Target, a sigma factor-like helix-turn-helix DNA-binding protein from Eubacteriales: MSLSRYIYSIEQLNSMEKCEWLTDREKAIFNLFYRRGWQIEAIAAEMDVSRGTINNVLRHIREKTEQSFYCGE

Starting design, an 88-residue minibinder: SNEGVMQAEIDGRNAHITITIEGDIKVNGKPVEVSEEDKERLERVYYRAQREIKRRIAAGEDPKEVVVDAKKEYVDLIIEVVKKALAQ

The site includes a target strand (Y6 to S9), a patch running from helical F33 and Y34 into the G37 loop, and a helix bearing E66 and Y70. The starting binder pairs its first strand with the target's through backbone hydrogen bonds, reaches the patch with both strands, and lays its second helix against target R5, I7, E66 and Y70. All structures and binding outcomes here are computed, not measured. Every mutation is in the binder, and each mutant is built from and compared with the best design so far.

Problem: Explain whether the K72->R, D76->N mutant gains or loses predicted affinity.

Solution: Neither; predicted affinity is conserved. Binder D76 trades its salt bridge with target R5 for a hydrogen bond from asparagine, while R72 no longer holds a like charge near R5. Binder Q7 also loses its packing on target G37. Weaker attraction and relieved repulsion may cancel. The starting design stays.

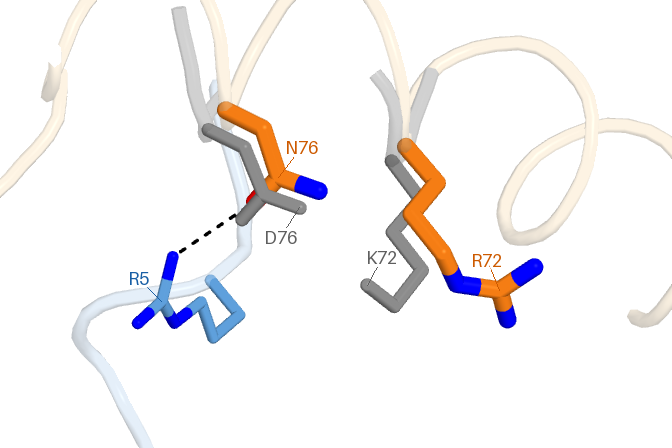
D76->N and K72->R near target R5, with old side chains in gray, new ones in orange and target residues in blue. Each close-up shows one of several predicted models, with close polar atoms joined by dashes; the text goes by what most predictions agree on, which may be fewer bonds.

Problem: Is the interaction likely to be reinforced by K71->S and V75->Q?

Solution: No, it is likely undermined, and the mutant has no reliable placement on the target. Binder V75 originally packs against target R5 and I7, while K71 only grazes I7 and Q12. A polar amide may suit this contact poorly, though the serine could also be responsible.

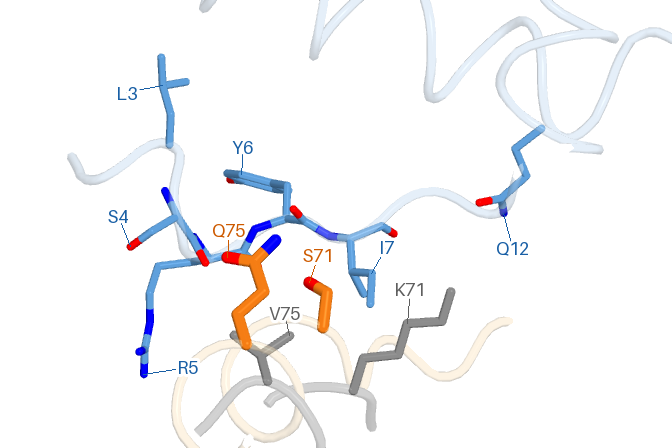
V75->Q and K71->S laid onto the earlier design's pose, near target R5, Y6, I7 and Q12.

Problem: Should I expect K64->L and V75->I to boost binding?

Solution: No, expect about the same binding. Leucine packs against target E66 as lysine did. Isoleucine, one carbon larger than valine, keeps target R5 and I7 and also reaches Y6, but binder V5 loses target Y34. The extra reach brings no net benefit here, and the starting design stays.

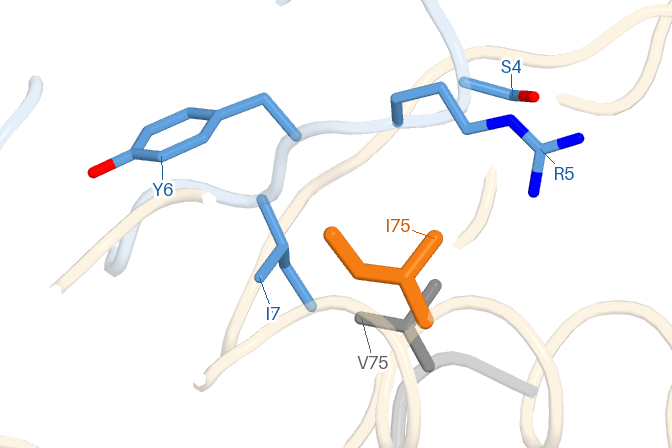
V75->I beside target S4, R5, Y6 and I7.

Problem: Were the binder to carry S1->F, V5->Y and I79->Q, how would it fare?

Solution: Likely far worse, with no dependable model of the complex. Binder V5 normally pairs with the backbone of target Y8 and packs against L13 and Y34, so tyrosine may crowd the strand pairing. The other mutations could contribute, since binder S1 rests on target I10 and I79 brushes target S4 and R5.

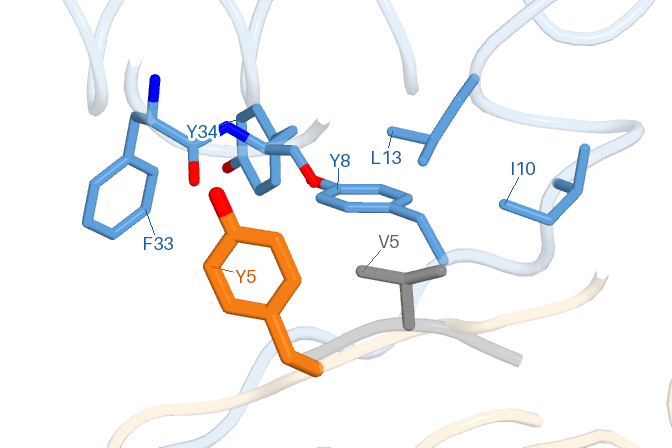
V5->Y among target Y8, I10, L13, F33 and Y34.

Problem: Does the K72->R, D76->S, I78->V mutant gain or lose predicted affinity?

Solution: It loses predicted affinity, and its position on the target is uncertain. R72 was tolerated alongside N76, which points toward the other mutations. Serine may be too short to engage target R5. Binder I78 only skims target I7, but trimming it might loosen the binder's own packing.

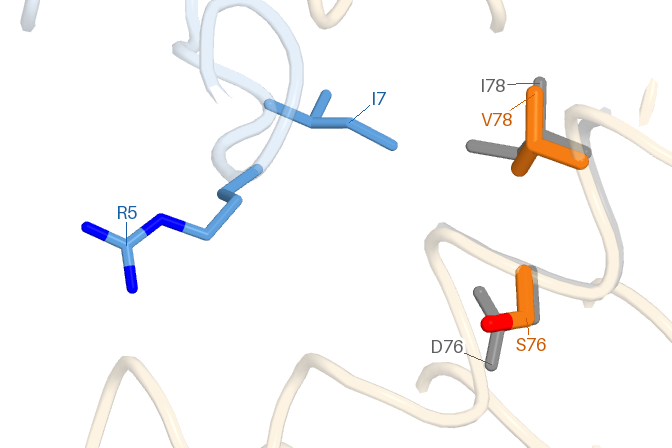
I78->V and D76->S near target R5 and I7.

Problem: Are Q7->H, H16->F and V75->I likely to reinforce the interaction?

Solution: Yes, it is likely reinforced. Binder H7 keeps glutamine's hydrogen bond to the target F33 backbone and its packing on F33, Y34 and G37, but drops the bond to W38. Binder F16 replaces a hydrogen bond to the target Y34 backbone with packing on Y34, and still covers G37, whose lack of a side chain leaves room for a ring.

Binder I75 again adds target Y6, K71 gains a hydrogen bond to the target I7 backbone, and both charge interactions with target R5 disappear. Since I75 brought no net gain earlier, the rings are plausible contributors, though neither is tested alone. This becomes the best design so far, and all three mutations carry forward.

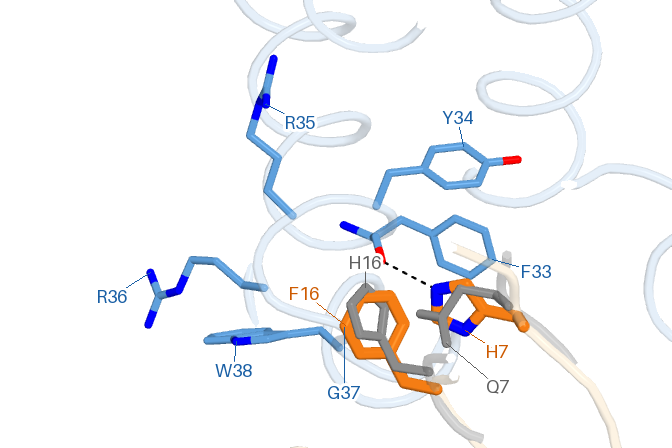
Q7->H and H16->F against target F33, Y34, G37 and W38.

Problem: Should I expect a boost in binding from S1->N, A8->S and Y74->F?

Solution: No, expect a steep decline. Packing fades to a light touch both between binder position 1 and target I10 and between binder position 74 and target I7. Binder S8 merely grazes target S4, and K71 loses its backbone hydrogen bond. A looser hold on target I7 may matter, although these modest shifts do not fully explain so large a drop.

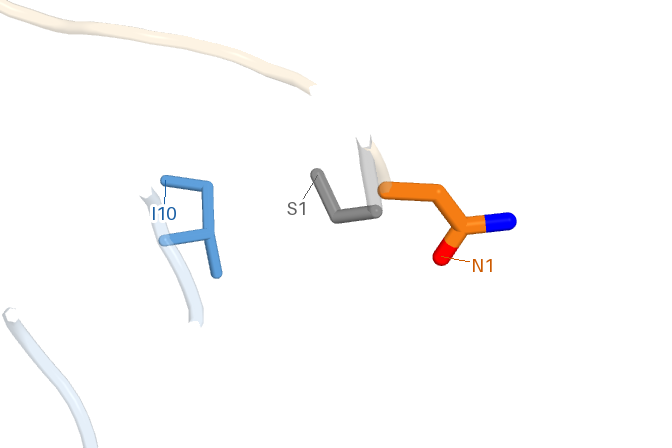
S1->N beside target I10.

Problem: How would a binder carrying G4->F, E9->I and I78->L fare?

Solution: Likely far worse, and no convincing complex emerges. All three original residues make only glancing contacts: binder G4 with target I7 to S9, E9 with target M1, and I78 with target I7. Phenylalanine may be too bulky beside the paired strands, but the old contacts cannot identify the cause.

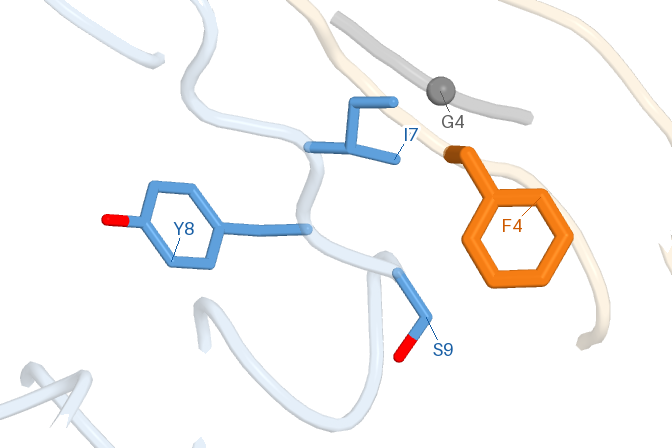
G4->F beside target I7, Y8 and S9.

Problem: Explain whether V5->L, H7->L and E9->Q raise or lower predicted affinity.

Solution: They lower it sharply, leaving the binding arrangement unresolved. Leucine's side chain cannot make binder H7's hydrogen bond to the target F33 backbone. At position 5, which packs on target L13, leucine also lacks the beta branching that suits valine to a strand. Either could matter, whereas binder E9 has little contact to lose.

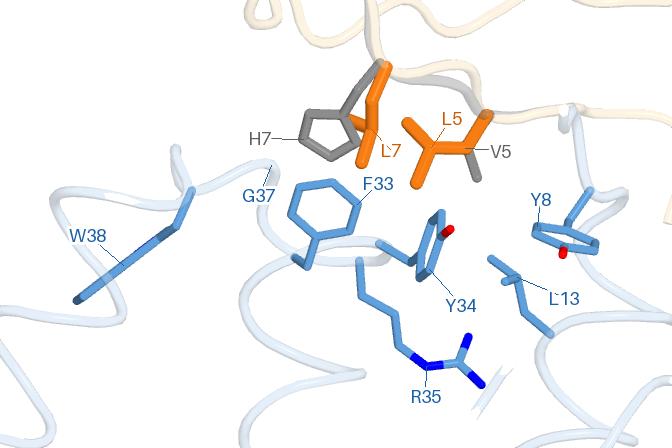
H7->L and V5->L laid onto the earlier design's pose, near target Y8, L13, F33, Y34 and G37.

Problem: Is the interaction likely to be reinforced by E3->F, I19->N and I78->V?

Solution: No, it is likely badly undermined, with no trustworthy placement. Binder E3 bonds to target I10 through its backbone, which phenylalanine could in principle still do. Binder I19 and I78 hardly reach target I7, so the contacts explain little. Making one polar and the other smaller may disturb the binder's fold.

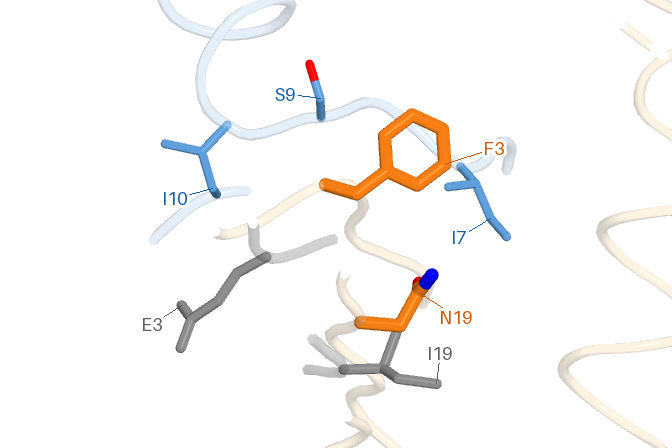
E3->F and I19->N near target I7, S9 and I10.

Problem: Should I expect G4->N, E40->R and V67->H to boost binding?

Solution: Yes, a boost is likely. Where glycine only brushed the target strand, binder N4 packs along I7, Y8 and S9 and hydrogen bonds to the S9 backbone. A compact amide seems well matched to this strand edge. Binder H67 keeps valine's contact with target Y70 and adds E73, while position 40 has no steady contact before or after. The credit cannot be divided, and all three mutations enter the new best design so far.

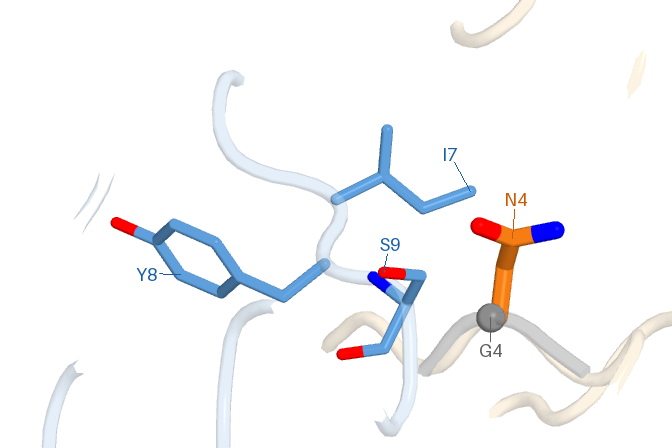
G4->N along target I7, Y8 and S9.

Problem: Were the binder to carry K64->H and K71->L, how would it fare?

Solution: Likely better. Binder K64, which by now packs against target E66 and forms a salt bridge with it, gives way to a histidine that hydrogen bonds to it. Binder L71 gives up lysine's bond to the target I7 backbone but keeps the packing, a natural role for a nonpolar side chain.

Elsewhere, binder I53 and I57 settle onto target Y70 as binder P63 leaves it, and binder N14 gains a hydrogen bond to target Q39. The benefit may come from this wider adjustment. Both mutations are kept in the new best design so far.

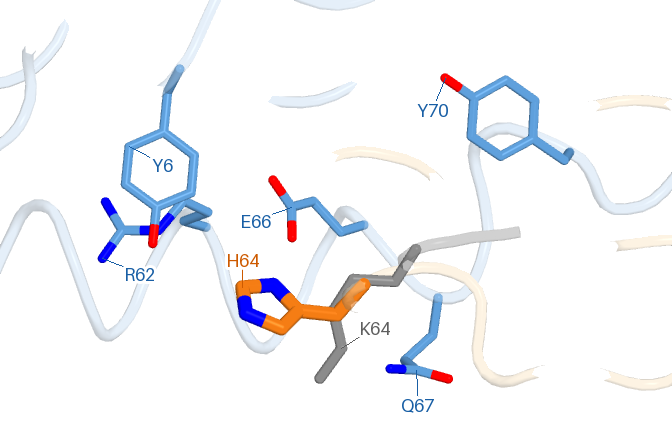
K64->H near target Y6, R62, E66, Q67 and Y70.

Problem: Does the F16->A, V68->L mutant gain or lose predicted affinity?

Solution: It loses a great deal of predicted affinity. Binder A16 still touches target G37 but cannot reach Y34, while L68 packs on target Y6 as valine did. Binder P63 regains target Y70, but I53 loses it, N4 loses packing on target S9, and N14 loses its bond to target Q39. Removing the ring is the likelier cause, though the larger leucine could also shift the fit.

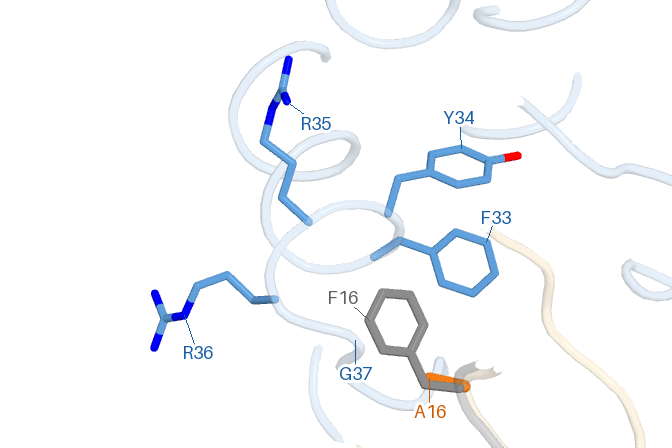
F16->A facing target F33, Y34 and G37.

Problem: Are I53->R and Y74->E likely to reinforce the interaction?

Solution: No, it is likely severely undermined. Binder I53 and Y74 pack against target Y70 and I7 respectively, and neither charged replacement keeps a steady contact. Binder N14 also loses its bond to target Q39, and binder D62 and P63 let go of target Q67. Both mutated positions appear to need hydrophobic surface.

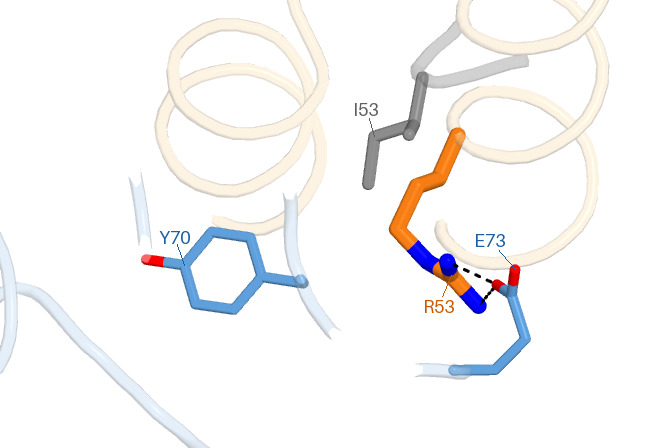
I53->R near target Y70 and E73.

Problem: Should I expect stronger binding from V5->W, M6->W and I57->Q?

Solution: No, expect a large decline, with no credible docked arrangement. Binder V5 and M6 normally pack against target L13 and I7, and adjacent tryptophans may be too large for the paired strands. Glutamine also puts a polar group where binder I57 meets target Y70.

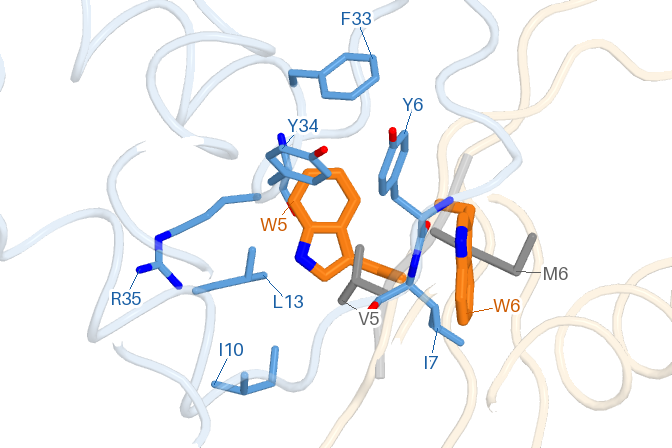
V5->W and M6->W laid onto the earlier design's pose, near target I7, L13, F33 and Y34.

Problem: How would a binder with E3->N, H7->F and H67->L fare?

Solution: Likely far worse, and the complex cannot be modelled reliably. In the best design so far, binder H7 hydrogen bonds to the target F33 backbone. Binder H67 now bonds to target Y70 and the I7 backbone while packing on Y8 and F69. Phenylalanine and leucine side chains can make none of these bonds, which may explain the loss. Binder E3 bonds through its backbone, so its role is less clear.

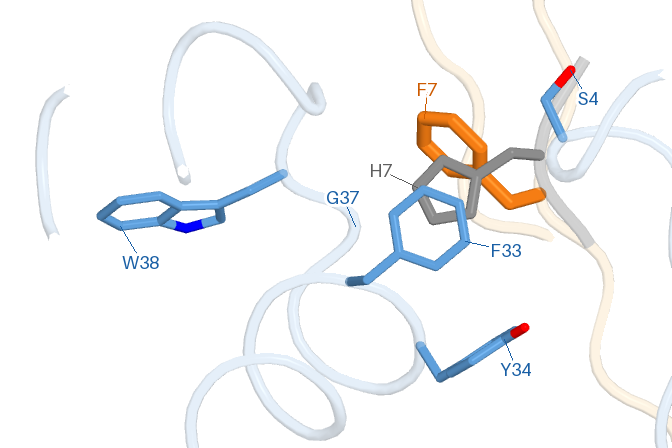
H7->F near target F33, Y34, G37 and W38.

Problem: Explain whether the F16->I, H64->Y, L71->Y mutant gains or loses predicted affinity.

Solution: It loses predicted affinity. Binder I16 retains target Y34 and G37, and Y71 retains target I7. Binder Y64 abandons the hydrogen bond to target E66 and packs on Y6, R62 and E63. Binder E3 and P63 gain packing, but N4 loses its hold on target S9 and D62 its bond to target Q67. The added packing apparently fails to make up for the lost hydrogen bonds.

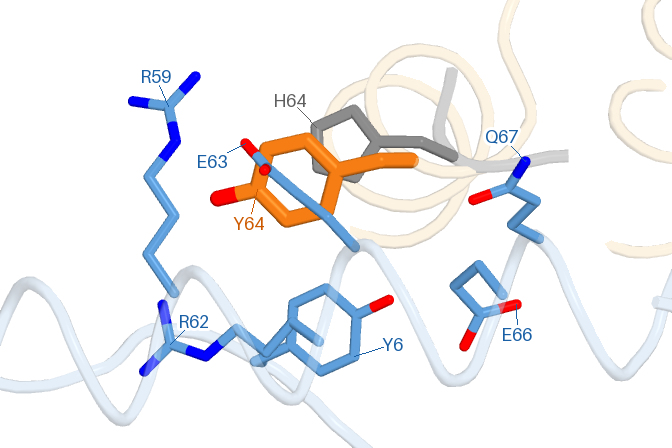
H64->Y near target Y6, R62, E63 and E66.

The best design overall carries G4->N, Q7->H, H16->F, E40->R, K64->H, V67->H, K71->L and V75->I. It is predicted to bind far better than the starting design, with a confidently modelled interface.

Final design: SNENVMHAEIDGRNAFITITIEGDIKVNGKPVEVSEEDKRRLERVYYRAQREIKRRIAAGEDPHEVHVDALKEYIDLIIEVVKKALAQ

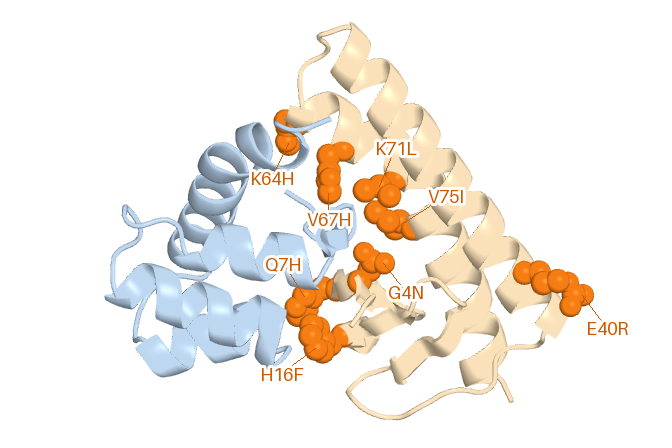
The whole final complex, with the target in pale blue, the binder in pale orange and side chains that differ from the start as orange spheres.

The predictions favor a binder that pairs with the target's strand, using the backbones of binder positions 3 and 5 against target I10 and Y8. They favor a compact polar residue at 4 and valine at 5. At the target's F33 to G37 patch, they favor a hydrogen bond donor such as histidine at binder position 7 and a large hydrophobic side chain, best seen with phenylalanine, at 16.

Target I7 is best covered by hydrophobic surface from binder M6, L71, Y74 and I75, and target Y70 by binder I53 and I57. Histidines at binder positions 64 and 67 supply hydrogen bonds to target E66, Y70 and the I7 backbone, while a salt bridge to target R5 appears dispensable.

Because the mutations come in groups, the warnings are inferences. The predictions disfavor bulky aromatics at binder positions 4 to 6, nonpolar replacements for H7 and H67, alanine at 16, and charged or strongly polar residues at 53, 57, 74 and 75.